Q: A phenylalanine on one of the target's helices lies at the center of this site. The target is a DUF1699 family protein from Methanomicrobia, and the binder is a 64-residue minibinder.

The target sequence is: MRIRVVSTKSEIERLNRDEMFVHLAFRASNADIFRLLQRCPQLKAIQVPASYYRTLSQAGKMFLQIHGVTLIEGDVWGHRKDLSEYLIIEEQDLRRISELLSSGMSPEDIAESLCDDMKVSPGLVRFIGETRRS

The starting binder is: MSYTKAQKEKLLAFIKAHELYAKEEGIPFTFETLMQSIREGGFVDLENDFTEEEIRELFEEYKQ

The predicted pose of the binder on its target:
């Protein structure tokens, strides 16, 4: 699973149309969100830092919901943008989430138990768990 | 009627979201700015599911 890390609003114009998961490493305006939705019609989720998550407008939240895009609060750690535009969640980590789901653990409990091991935000782990449970 | 109840509910939710957006941005809440938001936001399903006249009718209904 790959997540496109977007550090500036100018990068939005260069995104691939097939991006499904994006992390916004900056405070995006409502206009930036509109542009992102237009550029990436396959978008399933965006992750934003806690400070932006708390200040995202109600209109922005509603537009994402109407477009079917899940909003996730979380940060990225240890990502080297000079090496890759993507944060990668390895297949072995995705399999661990699936195994814990099969054992009957809730996405919330899985997020609490695994997020430190995976260097992935609890919100993102919960999203992955909810998506794979269906 | 050329649209389902679920389609109508989604469009009415979008019109409400556009009203909040217009207030936040200080732009007019009009049919023209609504259509601009649909196109600029890439809401292709709203454009496909409704004619422009149907959107106008529901917009005017929402305002009253």
């Amino acid at each position: 699973m790959r997540i496109r890390v977007v550090s500036t609003k100018s990068e939005i114009e260069r995104l691939n149309r097939d991006e499904m998961f994006v992390h916004l490493a900056f405070r995006a305006s409502n206009a930036d969100i509109f542009r992102l939705l237009q550029r990436c019609p396959q978008l399933k989720a965006i992750q934003v830092p806690a400070s932006y998550y708390r200040t995202l407008s109600q209109a922005g939240k509603m537009f994402l919901q109407i477009h079917g895009v899940t909003l996730i609060e979380g940060d990225v750690w240890g990502h080297r943008k000079d090496l890759s535009e993507y944060l990668i969640i390895e297949e072995q980590d995705l399999r661990r989430i699936s195994e814990l789901l099969s054992s009957g653990m809730s996405p919330e409990d899985i997020a609490e138990s695994l997020c430190d091991d995976m260097k992935v935000s609890p919100g993102l782990v919960r999203f992955i768990g909810e998506t794979r449970r269906s | 009627m050329s649209y389902t109840k679920a389609q109508k509910e989604k469009l009415l939710a979008f019109i409400k979201a556009h009203e909040l957006y217009a207030k936040e941005e200080g732009i007019p809440f009009t049919f023209e700015t609504l259509m601009q938001s649909i196109r600029e936001g890439g809401f292709v399903d709203l454009e496909n599911d409704f004619t422009e006249e149907e959107i106008r009718e529901l917009f005017e209904e929402y305002k009253q």

How do they meet?

A: Every structure and binding outcome here is a computed prediction, and none comes from an assay. That phenylalanine, the target's Phe63, forms a nonpolar patch with its Phe34, Met62 and Ile66, bordered by the polar Asn30 and Ser57. The binder lays its first helix across this surface, with further contacts from its second helix and a loop. Each mutant is compared with the parent, meaning the best design so far.

Q: Could F14Y cost the binder some of its grip on the target?

A: Yes, the predicted grip loosens. Phe14, on the binder's first helix, rests against the target's Phe63 and Ile66. With tyrosine there, the binder has no reliable placement. The added hydroxyl may be hard to accommodate among nonpolar side chains.

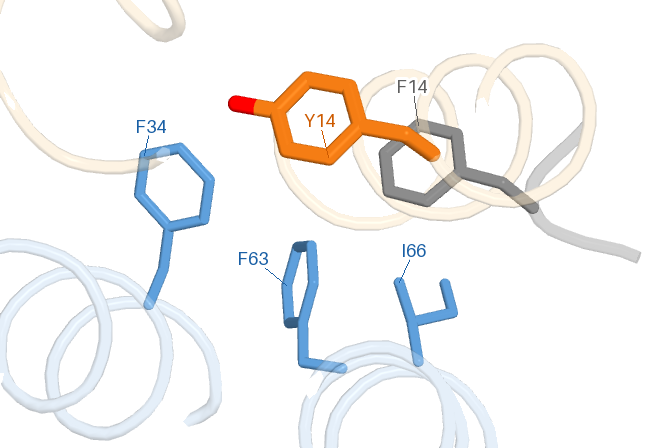
F14Y is shown near the target's Phe34, Phe63 and Ile66, with the old side chain gray, the new one orange and target residues blue. Only one of the repeated predictions is pictured each time, with dashes for its possible hydrogen bonds; the text counts only contacts that most of the models share.

Q: Is A13P likely to be harmful to binding?

A: Yes, it is predicted to be harmful. The binder's Ala13 only grazes the target's Met62 and Ile66, yet the mutant's docking is uncertain. Proline lacks the backbone NH that a helix uses for hydrogen bonding, so it probably distorts the first helix.

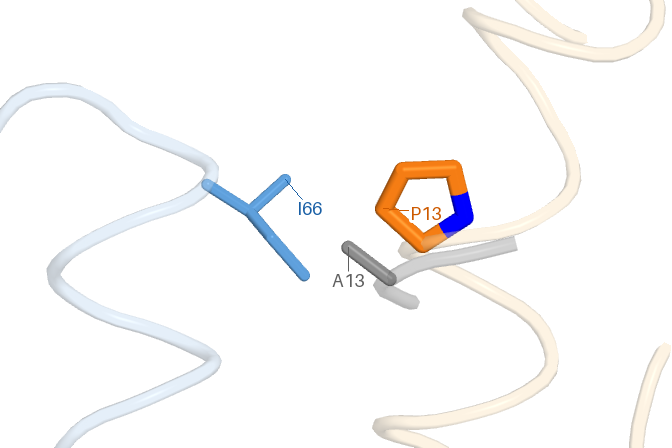
A13P is shown beside the target's Ile66.

Q: Should I expect E24I to leave binding intact, or change it?

A: Expect a change for the worse. Glu24, on the binder's first helix, hydrogen-bonds to the target's Asn30 and Ser57. An isoleucine side chain cannot make those bonds, which may be why no convincing complex emerges.

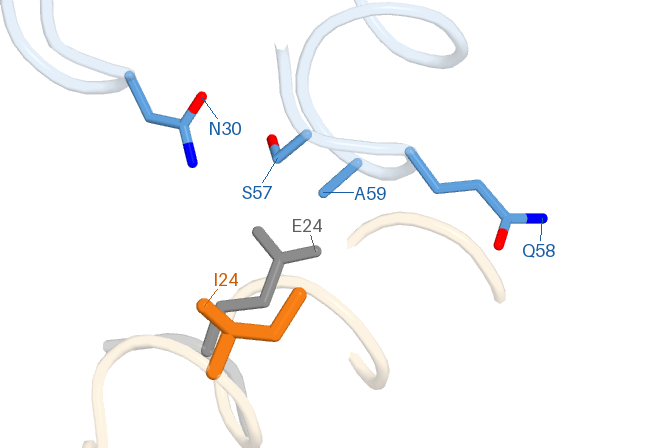
E24I is laid onto the parent's pose, beside the target's Asn30, Ser57, Gln58 and Ala59.

Q: Say whether L20I raises binding.

A: It does in the prediction, and this mutant becomes the parent. Leu20, on the binder's first helix, leans on the target's Gln58. Ile20 keeps that contact and also reaches the target's Ala59 and Met62, while the binder's Ala13 settles against the target's Ile66. Branching nearer the backbone seems to fit this surface more closely.

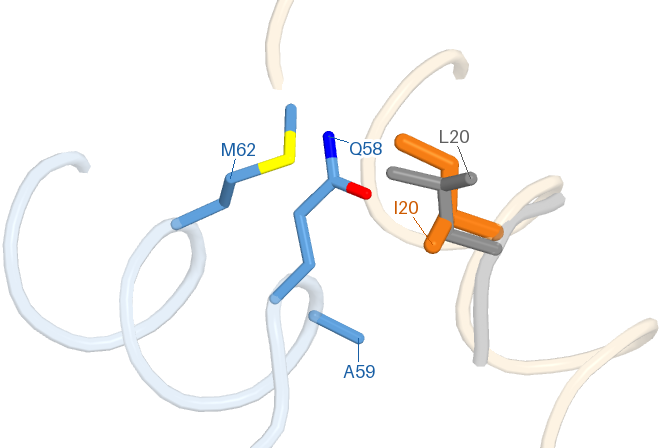
L20I is shown with the target's Gln58, Ala59 and Met62.

Q: Could H18N cost the binder some grip?

A: Yes, the modelled grip loosens greatly. His18, on the binder's first helix, only brushes the target's Phe63, but the asparagine mutant cannot be placed with confidence. So light a contact doesn't explain so large a loss.

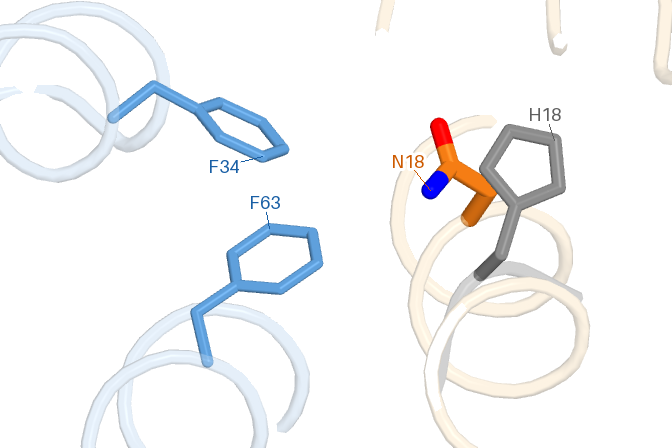
H18N is shown near the target's Phe34 and Phe63.

Q: Is E25Y likely to harm binding?

A: Yes, the predicted harm is large. In the parent, Glu25 on the first helix hydrogen-bonds to the target's Asn30. Tyrosine leaves the binding arrangement unresolved, perhaps because its bulky ring cannot put an oxygen where the flexible glutamate does.

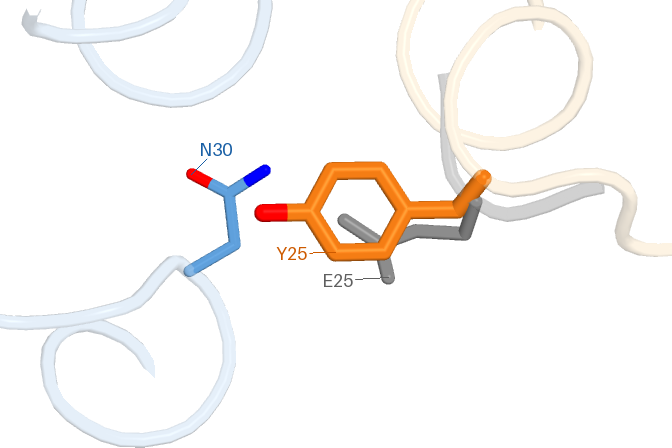
E25Y is laid onto the parent's pose, next to the target's Asn30.

Q: Should I expect E40V to leave binding as it is, or change it?

A: Expect it to become far worse. Glu40, on the binder's second helix, skims the target's Phe34 and Gln38, and the valine mutant finds no dependable fit. These faint contacts explain little, though valine is less favorable in a helix and may suit a partly polar rim poorly.

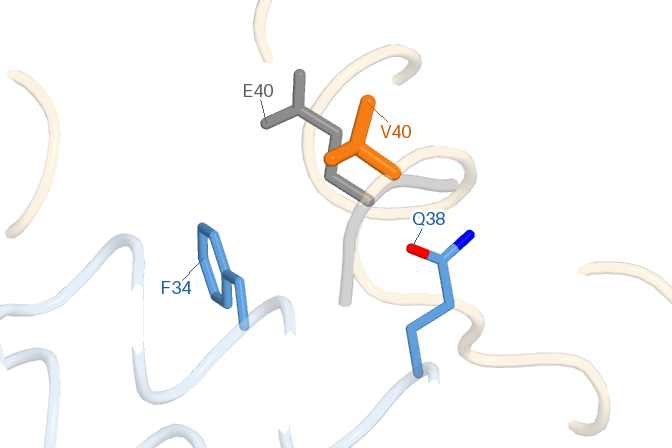
E40V is overlaid on the parent's pose, near the target's Phe34 and Gln38.

Q: Say whether F14Y raises binding now that the parent carries Ile20.

A: It doesn't; it lowers predicted binding sharply. The binder's Phe14 still lies against the target's Phe63 and Ile66, and tyrosine again leaves the docking uncertain. A loss in both backgrounds suggests that the hydroxyl itself is unwelcome.

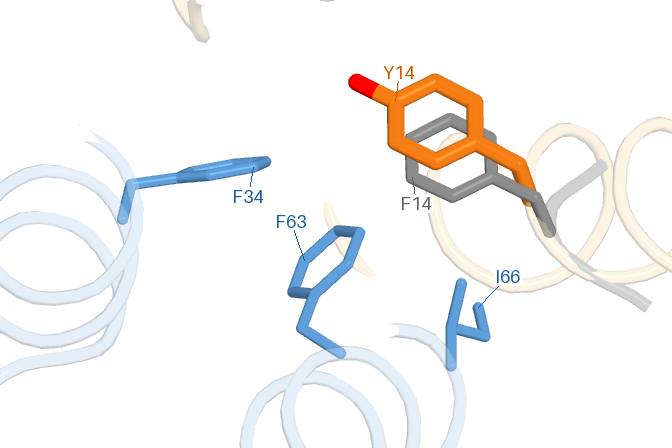
F14Y is shown with the target's Phe34, Phe63 and Ile66.

Q: Could F59L loosen the binder's grip?

A: No, the predicted grip tightens, and the edit is carried forward. Position 59 is on the binder's fourth helix, where neither phenylalanine nor leucine keeps in contact with the target. The contacts don't account for the gain; a change in the binder's own packing is one possibility.

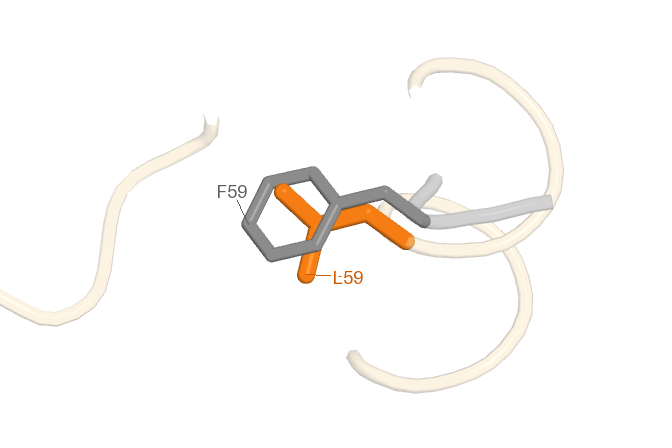
F59L is shown with no target residue close enough to draw.

Q: Is I38M likely to be harmful to binding?

A: No, it is predicted to be beneficial, and it joins the parent. Neither Ile38 nor Met38, on the binder's second helix, steadily touches the target, but contacts shift elsewhere. The binder's Tyr21 now meets the target's Ala59, and the binder's Glu24 gains a hydrogen bond to that alanine's backbone. Meanwhile the binder's Phe14 loses touch with the target's Ile66. Flexible methionine may let the first helix sit a little differently.

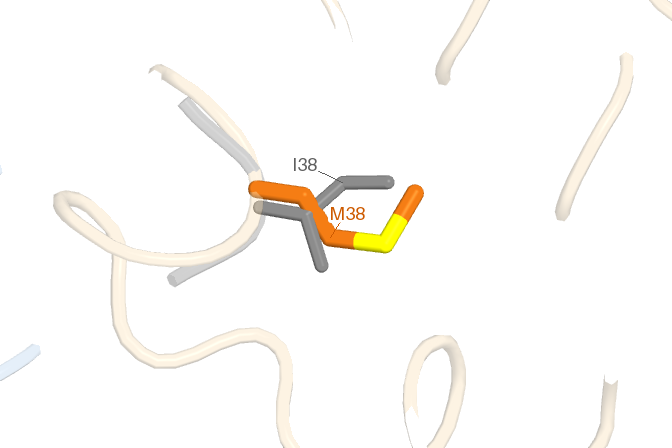
I38M is shown with no target residue near enough to appear.

Q: Should I expect D49N to leave binding intact, or change it?

A: Expect it to stay about the same, so the parent keeps Asp49. This position on the binder's third helix has no lasting target contact with either side chain, and its charge appears to matter little.

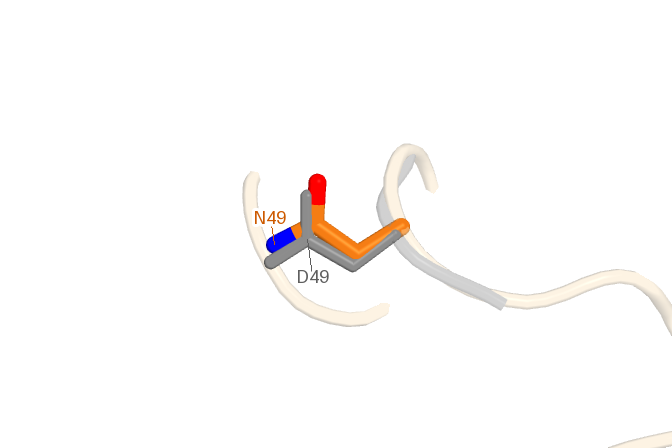
D49N is shown with no target residue within drawing range.

Q: Say whether Y21N raises binding.

A: It doesn't; computed binding falls. Tyr21, on the binder's first helix, spreads across the target's Asn30, Phe34, Ala59 and Phe63. Asparagine still touches Phe63 and makes a hydrogen bond to Asn30, but gives up the rest, and the binder's Glu25 loses its own bond to Asn30. The new bond apparently cannot repay those losses.

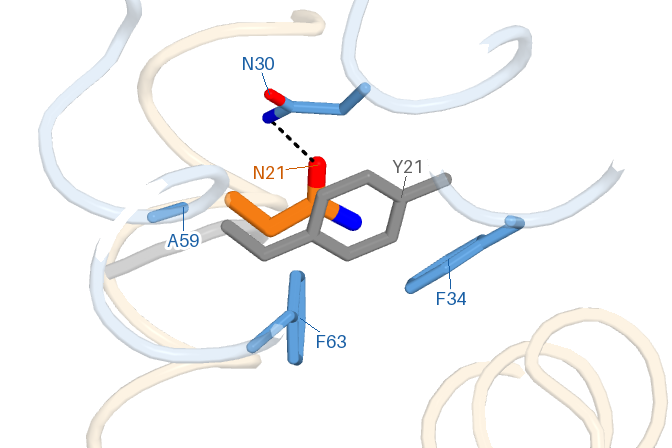
Y21N is shown among the target's Asn30, Phe34, Ala59 and Phe63.

Q: Could S37F cost the binder some of its hold?

A: Yes, a great deal of its predicted hold. The small Ser37, on the binder's second helix, sits against the target's Phe34. Aromatic rings often pair well, but this mutant has no clear bound position. There is probably too little room for another ring.

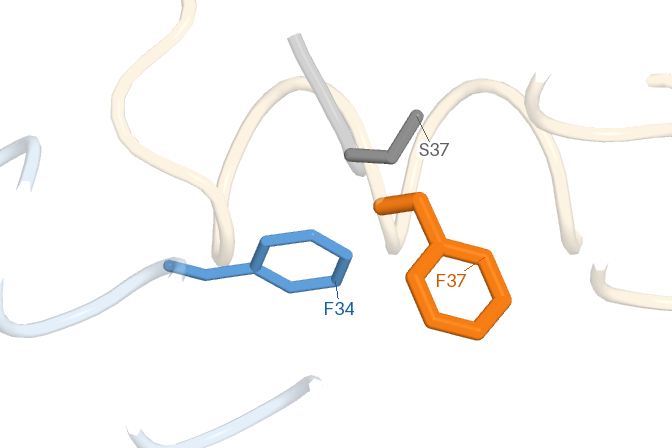
S37F is shown beside the target's Phe34.

Q: Is E24M likely to be harmful?

A: Yes, it is predicted to be very harmful. In this parent, Glu24 hydrogen-bonds to the target's Asn30 and Ser57 and to the backbone of its Gln58 and Ala59, while also resting on Ala59. Methionine yields no trustworthy complex. It has similar reach and flexibility, so its loss, together with isoleucine's, points to the carboxylate as the useful feature.

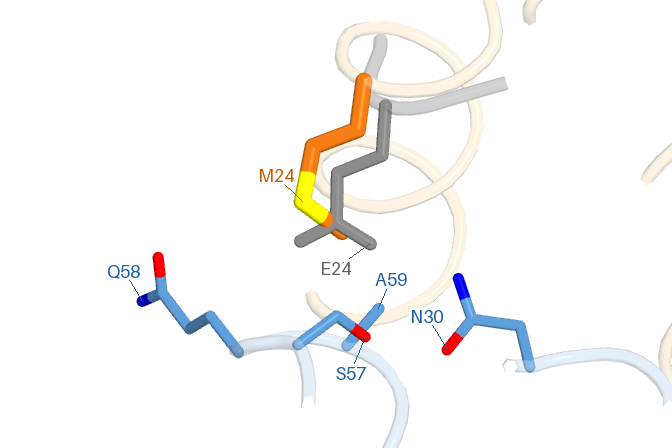
E24M is laid onto the parent's pose, with the target's Asn30, Ser57, Gln58 and Ala59.

Q: Should I expect A17L to preserve binding, or change it?

A: Expect a large change for the worse. Ala17, on the binder's first helix, tucks against the target's Met62 and Phe63. With leucine, the docking becomes unreliable. Both side chains are nonpolar, so size is the likely trouble: a methyl group lets the helices approach closely, while leucine could wedge them apart.

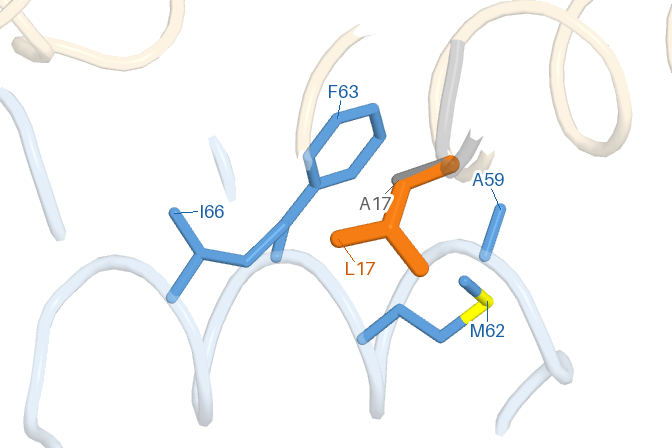
A17L is overlaid on the parent's pose, among the target's Ala59, Met62, Phe63 and Ile66.

Q: Say whether K10W raises binding.

A: It doesn't; predicted binding drops steeply. Lys10, on the binder's first helix, lies against the target's Ile66, presumably through its hydrocarbon stem. The tryptophan mutant has no well-defined placement, and its broad, rigid ring may not fit where a slender chain does.

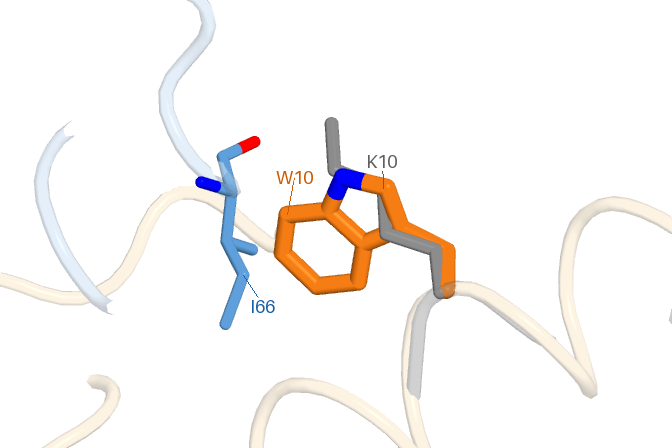
K10W is laid onto the parent's pose, beside the target's Ile66.

Q: Could G41Y cost the binder some grip?

A: Yes, the computed grip is far weaker. Gly41, on the binder's second helix, scarcely reaches the target's Phe34, Leu37, Gln38 and His67. Tyrosine presses against the target's Phe34 and Phe63 and makes a backbone hydrogen bond to its His67. However, the binder's Tyr21 loses contact with the target's Asn30 and Phe34, and the binder's Glu24 loses its bond to Asn30. The new ring seems to displace contacts worth more than those it adds.

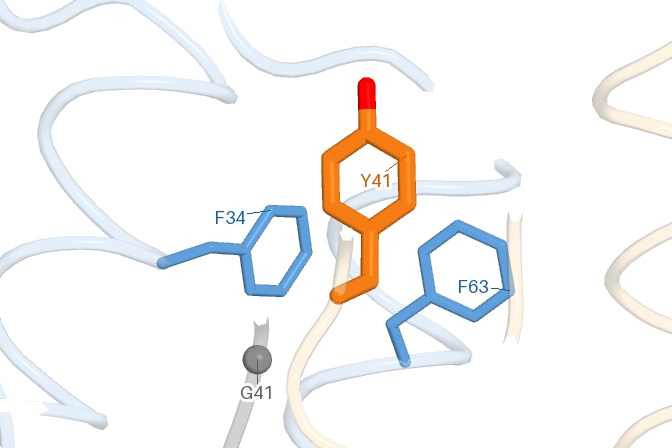
G41Y is shown with the target's Phe34 and Phe63.

Q: Which design comes out best overall?

A: The one carrying L20I, I38M and F59L. It is predicted to bind far better than the start, and its interface is modelled with confidence.

Its sequence is: MSYTKAQKEKLLAFIKAHEIYAKEEGIPFTFETLMQSMREGGFVDLENDFTEEEIRELLEEYKQ

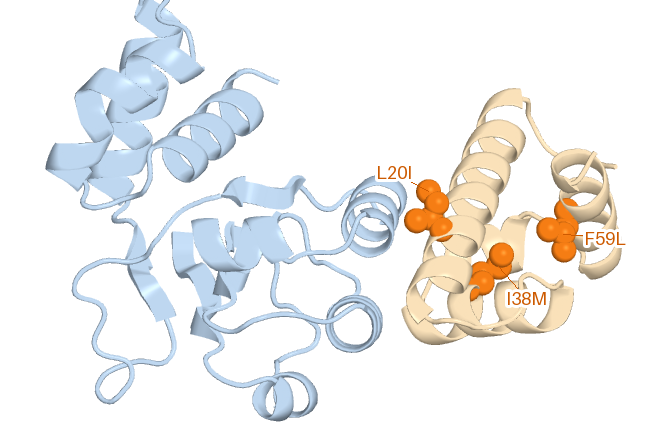
The whole final complex is shown with the target pale blue, the binder pale orange and the side chains from L20I, I38M and F59L as orange spheres.

Q: What does this target want from a binder?

A: The predictions favor a first helix that fits closely over the nonpolar patch. On the binder, that means phenylalanine at 14 against the target's Phe63, a small alanine at 17 against its Met62 and Phe63, isoleucine at 20 across its Gln58, Ala59 and Met62, and a broad tyrosine at 21 spanning its Phe34 and Phe63. At the polar edge, they favor glutamates at binder positions 24 and 25. Both hydrogen-bond to the target's Asn30, and Glu24 also engages the target's stretch from Ser57 to Ala59.

Around this center, the binder's Lys10 and Ala13 meet the target's Ile66, and its Lys16 meets the target's Met62. The binder's Ser37 and Glu40 lie against the target's Phe34, while its loop residue Phe43 covers the target's Leu37, Phe63, Ile66 and His67. Met38 and Leu59 in the binder are favored too, though neither has a steady target contact.

The predictions disfavor the bulkier side chains tried at binder positions 10, 17, 37 and 41, proline at 13, a hydroxyl on the ring at 14, asparagine at 18 or 21, and largely nonpolar replacements for the glutamates at 24, 25 and 40. They favor modest changes in nonpolar shape that keep the existing hydrogen bonds in place.